# Designing a minibinder against a phage AdoMet_MTases domain protein

The target is an AdoMet_MTases domain-containing protein from an uncultured Caudovirales phage, and the sequence used here may be just one domain of it. The site combines a helical surface, the exposed edge of a β-strand and the surrounding loops. None of these binders has been made or assayed, so every structure and binding effect is a prediction.

Target sequence: MLEYLKNKQFTGDLSLEDADVLAQYASQSQSILEFGAGGSTQLMAQSSAESITSVETDANWIQLTQERLSQIPNARPVEFVEYTTQFNKEFDLILVDGVDHLRRDFAIETWKYLRVGGVMLFHDTRRFQDFQNAAWVAQLYFNEISSIDINVRASNGVSSNITVLHKKASEPYINWNDVEGKPSWAYGIPDGSDHPLWSYK

Starting binder, 85 residues: STDDMVKQAEAEAREAIEKNNDKELEKLLEEFLEQYKKFRELRAKVDSKNKELRQNLKILLGKFFEVLGHMINHDYDVGKYKIEL

Folding the sequences together gives this model.
């Protein structure tokens, strides 16, 4: 567990393993975007981040979270915004943890605001739909991902409920149809397009 | 880039060849450019194989996600994974 966590007063209802993982990435970040206010907001407000933007769909939850933040000494200021996927700045860390049916679209639409070298964190990926969201985004932005950490190991050795996508500079992705003599194992996956991994009907 | 350096070297060498009628330099330049052609041909083959590998990796990752997704959907234990791309 990072020394950072030993001094925190409030992490809300986050598990210790999830809090440890989130704190590790937050400590490396100057600009943070979060979808879903709560314990994660309280934890990140105890970091050294320069800016924290929290997207939340429930106005009552915003008010409760703001009250809890007021009780944290030296908490970083948090800008709460209503649901949007459009921003005018970039982020080092994007946490996807909001209302279930919006998580995939939020992740897809905000990837372009993630800095090279930054991370997108998907909470709850021991749940099938949240794992699918991370997998979908990983396939969609395959050429911009350097590594994927599934159920990240916390500092205490226990696996967390978080999957991490690490962003890199885009690599060329060349459609196999552009290459004369395409090998027989090439499957005709479209250049630069998403690949629907799973479809629930 | 290597291509930029070759272009510059060729231009400088051709200027010297013309000004000095240096037949030995002309032969050296011809050998250099022939070797560069072989390098470009090999580089094109490596680039094609790299594209092929990246395509296969994307498909493999998709199949891996199908396996893990099935396990998660059935409440099977899924450990941790770190995947380098």
């Amino acid at each position: 567990m990072l020394e950072y966590l030993k001094n925190k007063q409030f992490t809300g209802d986050l598990s210790l393993e999830d809090a440890d993982v989130l704190a590790q990435y937050a400590s490396q970040s100057q600009s943070i975007l979060e979808f879903g206010a709560g314990g994660s907001t309280q934890l990140m407000a105890q970091s050294s981040a320069e800016s924290i933007t929290s997207v939340e769909t429930d106005a009552n939850w915003i008010q409760l979270t703001q009250e809890r933040l007021s009780q944290i000494p030296n908490a970083r200021p948090v800008e709460f915004v209503e649901y949007t996927t459009q921003f005018n700045k970039e982020f080092d860390l994007i946490l996807v943890d909001g209302v279930d049916h919006l998580r995939r679209d939020f992740a897809i639409e905000t990837w372009k605001y993630l800095r090279v070298g930054g991370v997108m964190l998907f909470h709850d990926t021991r749940r099938f739909q949240d794992f699918q969201n991370a997998a979908w985004v990983a396939q969609l932005y395959f050429n911009e991902i350097s590594s994927i950490d599934i159920n990240v190991r916390a500092s205490n050795g226990v696996s967390s409920n978080i999957t991490v996508l690490h962003k890199k500079a885009s690599e060329p992705y060349i459609n196999w149809n552009d290459v004369e003599g395409k090998p027989s194992w090439a499957y005709g996956i479209p250049d630069g397009s998403d690949h629907p991994l799973w479809s629930y009907k | 880039s290597t291509d930029d350096m070759v272009k510059q070297a060729e231009a400088e060498a051709r200027e010297a060849i013309e000004k000095n009628n240096d037949k030995e330099l002309e032969k050296l330049l011809e050998e250099f450019l022939e070797q560069y052609k072989k390098f470009r041909e090999l580089r094109a083959k490596v680039d094609s194989k790299n594209k092929e590998l990246r395509q296969n990796l994307k498909i493999l990752l998709g199949k891996f996600f199908e396996v893990l997704g099935h396990m998660i959907n059935h409440d099977y234990d899924v450990g941790k994974y770190k995947i380098e791309l």

The binder meets the site with its third helix and a short C-terminal strand. Each mutant carries one replacement in the binder and is compared with the working design, meaning the best design up to that point.

## The binder's C-terminus and target F142

With E84R, the binder is predicted to bind the target about as tightly as before. Glutamate and arginine both only graze target S146 and S147, which may be why reversing the charge matters so little. The starting binder remains the working design.

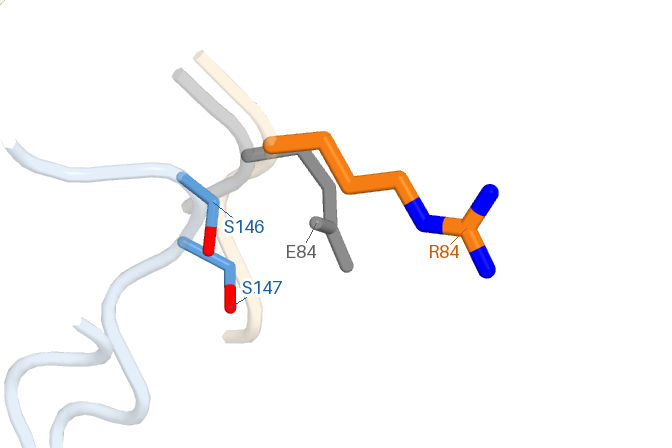
Binder E84R beside target S146 and S147, with the old side chain in gray, the new one in orange and target residues in blue. Each close-up shows one of several predicted models, with close polar atoms joined by dashes; the text follows the consensus of the predictions, so the two can differ.

Relative to the working design, L85F seems to disfavor complex formation in the model. The terminal leucine nestles against target F142, I145 and I148 and makes a backbone hydrogen bond with target S146. Phenylalanine preserves all of this and also leans on S146, but the binder shifts on the target. The ring may be too bulky for the original fit, so leucine stays.

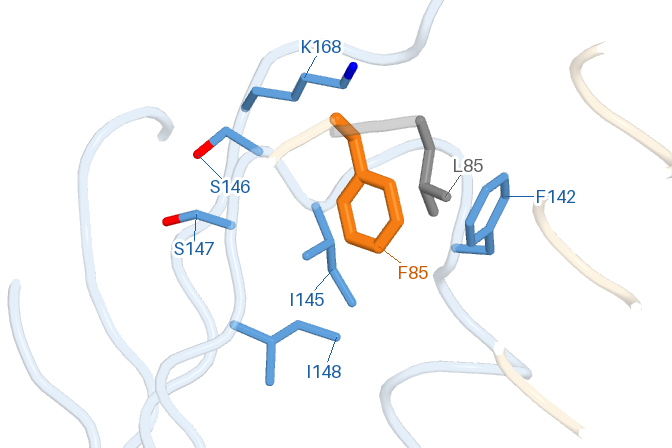
L85F with target F142, I145, S146 and I148, the old binder overlaid on the new pose.

Against the target, the R54N mutant is predicted to perform worse than the working design. The helix 3 arginine lies on target F142 and forms a salt bridge with target E171, despite the like charge of target K168 nearby. Asparagine trades these contacts for a hydrogen bond to target N143. A short, neutral side chain apparently cannot make up for arginine's reach and charge, and R54 is retained.

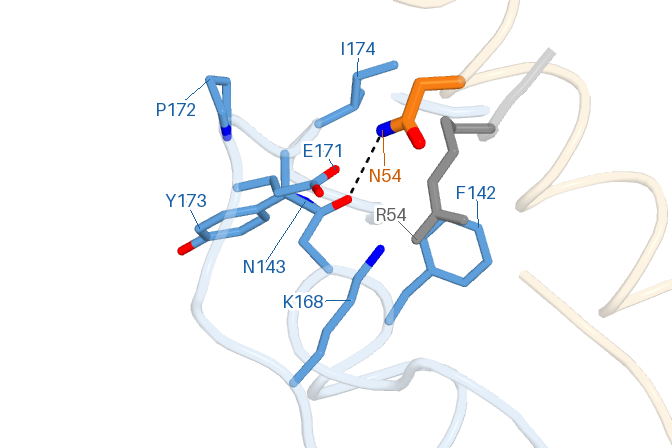
R54N with target F142, N143, K168 and E171.

## The binder's strand and the loop leading into it

If K80D were made, binding would be expected to improve. Lysine in this binder loop only brushes target I150, N151 and S159. Aspartate settles against N151 and hydrogen-bonds to S159 and to the backbone of target V152, suggesting that a short hydrogen-bond acceptor suits this polar corner. Helix 3 also gains contacts, with binder R54, K58 and F64 reaching target I174, W176 and I150, respectively. K80D enters the working design.

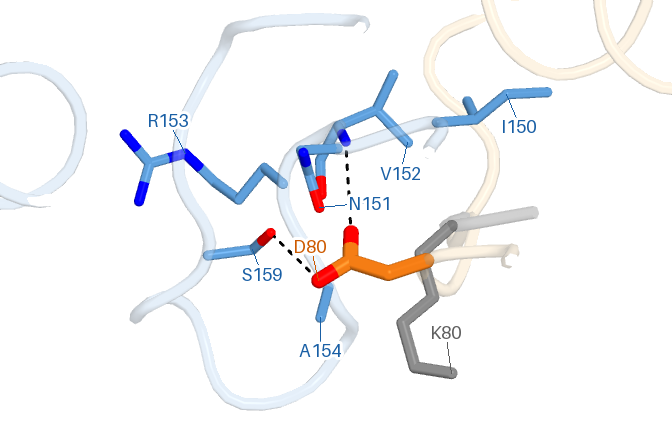
K80D with target N151, V152, R153 and S159.

With K82H, the binder is predicted to bind more tightly. Histidine still rests on target D149, but makes a hydrogen bond to it in place of lysine's salt bridge. The preceding loop rearranges: the backbones of binder V78 and G79 bond to target R126 and N151, and binder D80 exchanges its bond to target V152 for a salt bridge with target R153. The benefit may come as much from this loop as from histidine itself. K82H is carried forward alongside K80D.

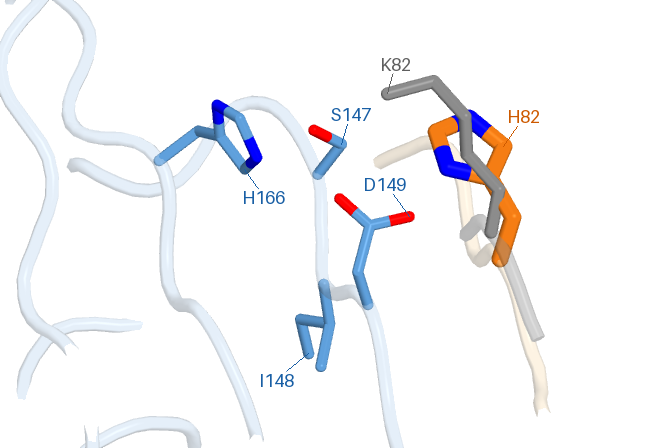
K82H with target S147, I148 and D149.

## Helix 3 along the target's aromatic residues

In the model, I72V seems to make complex formation less favorable than in the working design. Both side chains lie against target F128 and F131, and valine additionally touches target V152. Elsewhere, binder I59 loses contact with target E180, binder E66 no longer packs against target S184, and the bond from binder V78 to target R126 disappears. Removing one carbon may subtly change how the helix sits, so isoleucine stays.

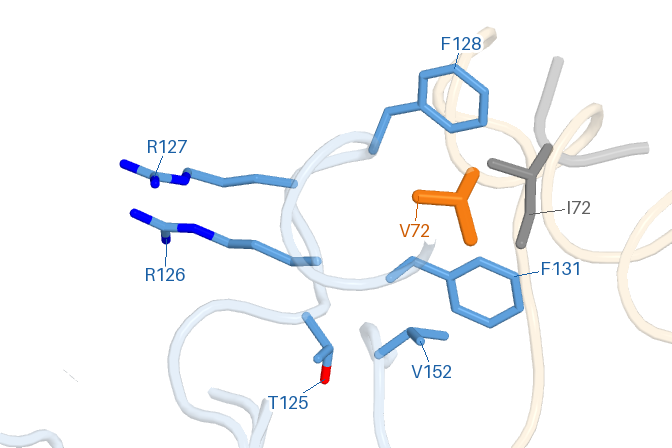
I72V with target F128, F131 and V152.

The L61S mutant is expected to perform far worse against the target. Leucine packs against target F142 and I148, bridging the target's helical surface and its strand. Serine reaches neither and instead hydrogen-bonds to target Q139. That bond is probably poor compensation for leaving a hydrophobic patch unfilled, and the replacement is dropped.

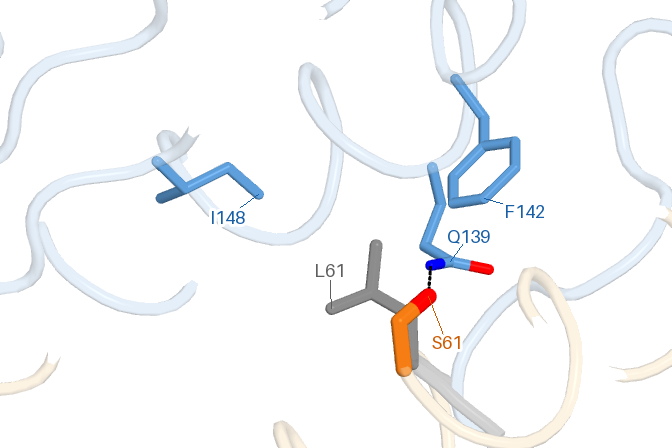
L61S with target Q139, F142 and I148.

Making I72W would be expected to compromise binding severely. Tryptophan keeps isoleucine's contact with target F131 but leaves target F128, spreading toward target R126, I150 and N151. The binder moves, and its I59 and E66 lose contacts with target E180, P183 and S184. Taken with the valine mutant, this suggests a space closely matched to isoleucine, which is retained.

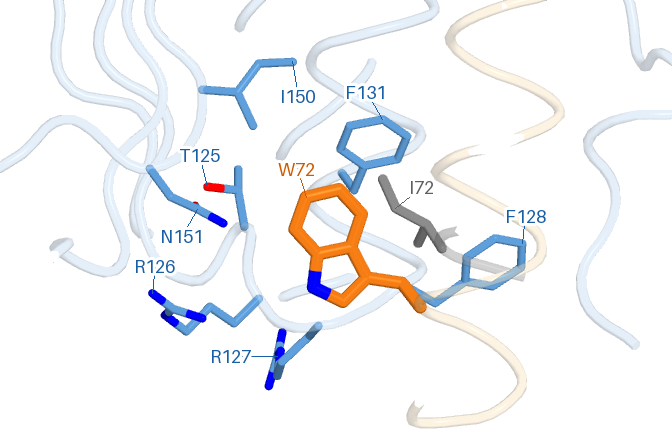
I72W with target R126, F128, F131, I150 and N151.

With K58Q, the binder is predicted to bind about as tightly as the working design. Glutamine preserves lysine's backbone-mediated hydrogen bonds with target Q139 and its contact with target F142. It adds another bond to Q139 and touches target G188, but gives up target W176. The pose changes, costing contacts at binder I59 and E66. Gains and losses may roughly cancel, and lysine stays.

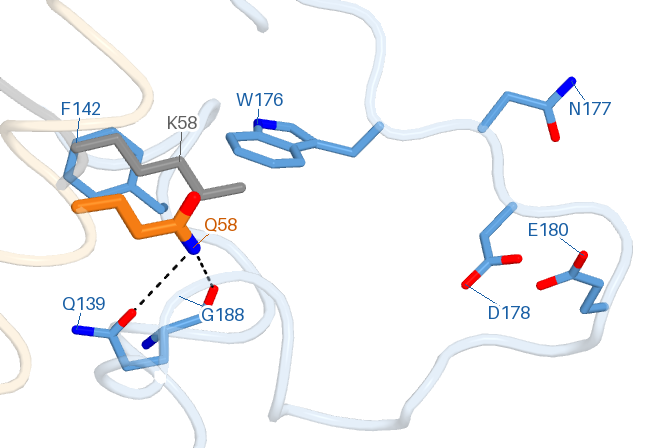
K58Q with target Q139, F142, W176 and G188.

I59E is computed to disfavor complex formation strongly. Isoleucine rests against target E180, whereas glutamate finds no lasting partner. The binder is displaced, and its R54 and K58 lose contact with target I174 and W176. Repulsion between the new carboxylate and E180 is a plausible cause, as is the loss of nonpolar packing. The working design keeps I59.

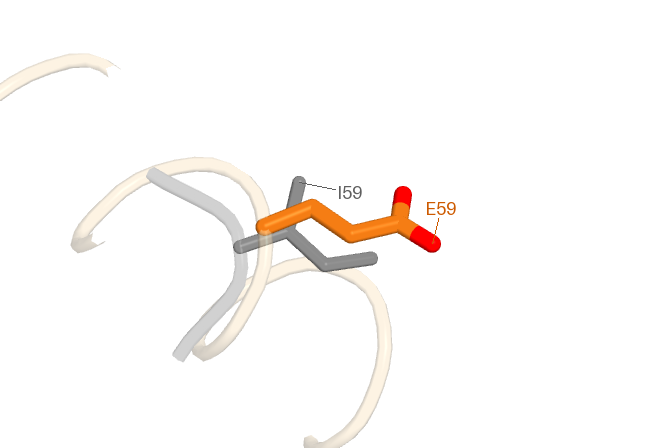
I59E, with the old binder overlaid on the new pose and no target residue near enough to be drawn.

Against the target, the N73K mutant is predicted to perform far better than the working design. Asparagine and lysine both lie on target F128, and binder E66 actually loses its packing against target S184, so the contacts do not explain a gain this large. Lysine's long chain and positive charge can suit an aromatic face, and it favors helices more than asparagine does, but these are only possible reasons. N73K joins K80D and K82H in the working design.

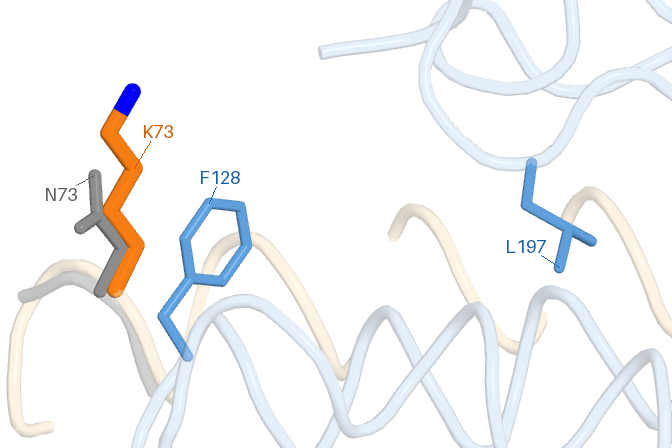
N73K with target F128 and L197.

If L68F were made, binding would be expected to weaken greatly. Leucine sits against target F131, and phenylalanine touches both F131 and target I150. The additional contact evidently does not ensure a better fit, perhaps because a rigid ring crowds this part of the interface. The replacement is not adopted.

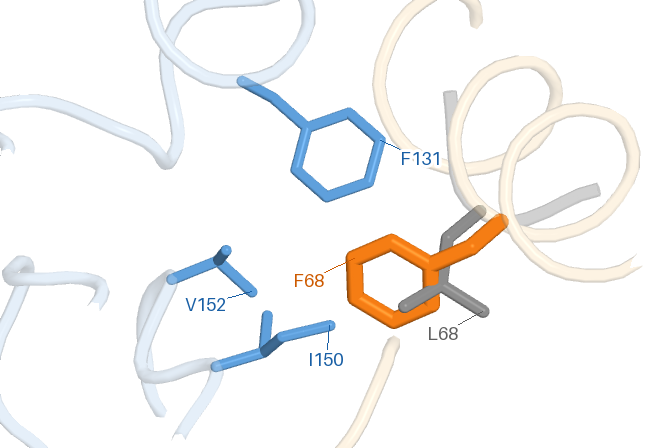
L68F with target F131, I150 and V152.

With L68M, the binder is predicted to bind about as well as the working design. Methionine contacts target F131 just as leucine does. Its similar volume and flexible chain may let it fit where phenylalanine struggles. With no clear advantage to the change, leucine stays.

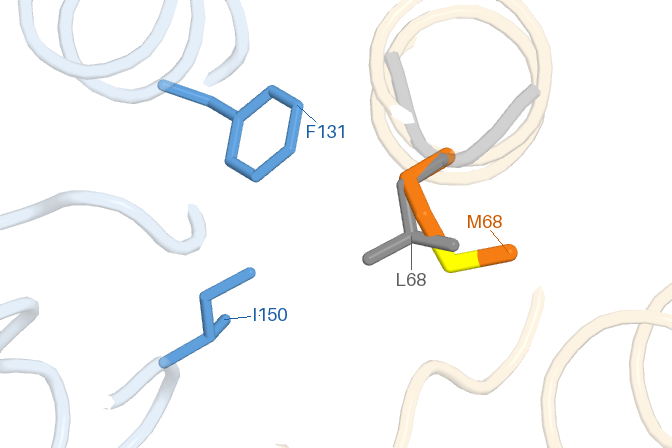
L68M with target F131 and I150.

Relative to the working design, L57M seems to hinder complex formation greatly in the model. Leucine packs against target F142, while methionine hardly reaches it. Binder R54 regains a salt bridge with target E171 and binder F65 picks up target W185, but these apparently do not compensate. The exchange tolerated at position 68 is costly here, possibly because contact with F142 depends on leucine's branched shape. L57 is kept.

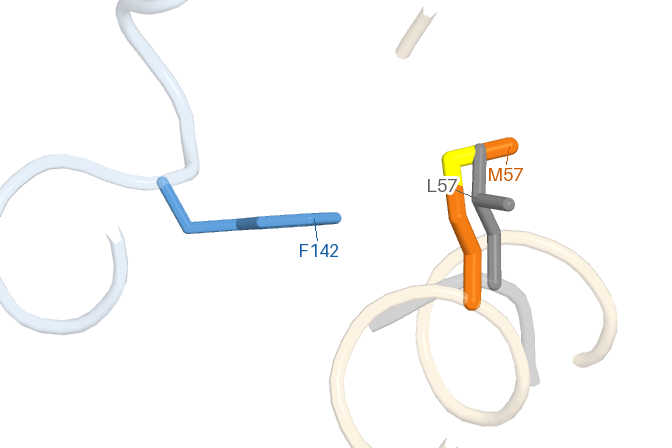
L57M with target F142.

## The binder's strand opposite target S146 and S147

The E84S mutant is expected to perform on a par with the working design. Serine, like glutamate, only skims target S146 and S147. As with arginine earlier, the result suggests that no particular charge is needed here. Glutamate remains.

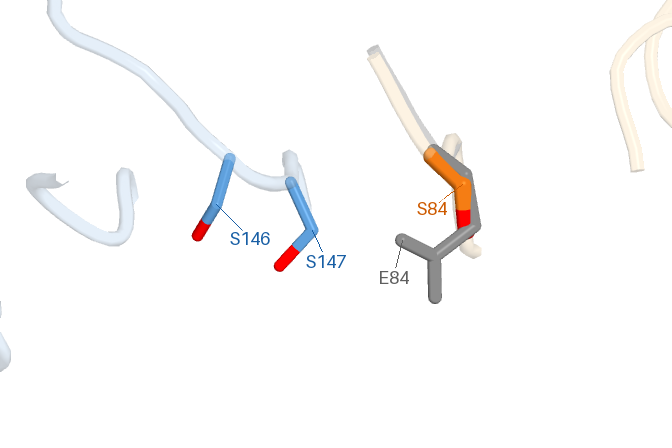
E84S with target S146 and S147.

Making E84I would be expected to impair binding severely. Isoleucine has the same marginal contact with target S146 and S147, while binder I72 newly touches target R126 and R127. These contacts do not account for the loss. Since glutamate, arginine and serine are all tolerated, a hydrophobic side chain may be unsuitable at this apparently exposed position. The replacement is not carried forward.

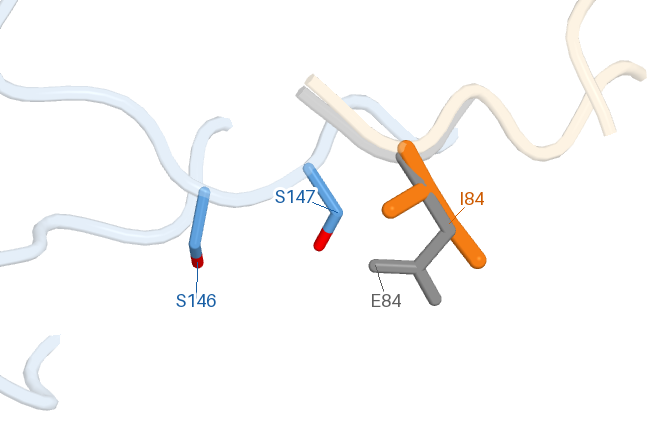
E84I with target S146 and S147.

## The resulting design

The best design combines N73K, K80D and K82H. It is predicted to bind far better than the starting binder, and its interface is modelled with confidence.

Its sequence: STDDMVKQAEAEAREAIEKNNDKELEKLLEEFLEQYKKFRELRAKVDSKNKELRQNLKILLGKFFEVLGHMIKHDYDVGDYHIEL

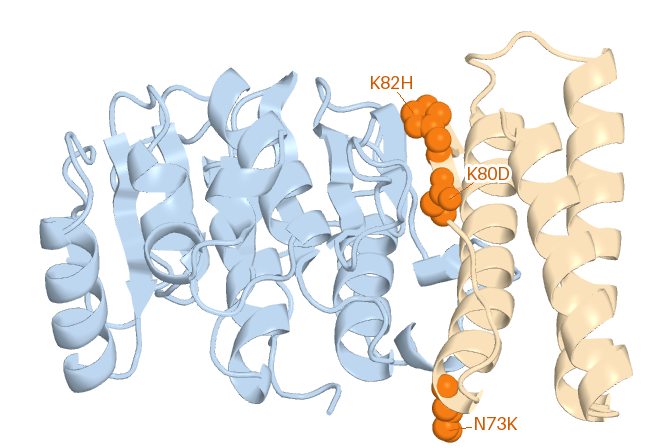
The whole complex, with the target in pale blue, the binder in pale orange and the side chains that differ from the start as orange spheres.

## What the target wants from a binder

The predictions favor closely fitted aliphatic side chains along helix 3 and at the C-terminus. Binder L57, L61 and L85 gather around target F142, with the latter two also covering target I148. Binder L68 meets target F131 and can be methionine, while binder I72 spans target F128 and F131. Binder F65 lies on target F131, A135, A138 and Q139, and the backbones of binder Y81, I83 and L85 pair with the target's strand, though positions 65, 81 and 83 are untested.

Around this core, the models prefer binder lysine 73 against target F128, aspartate 80 beside target R153 and S159, and histidine 82 opposite target D149. They also favor keeping arginine at binder position 54 and isoleucine at 59. Position 58 accepts lysine or glutamine, and position 84 accepts each polar side chain tried.

The computed results argue against larger aromatic residues at binder positions 68, 72 and 85, and against shorter side chains at 54, 61 and 72. They also disfavor methionine at 57, glutamate at 59 near target E180, and isoleucine at 84.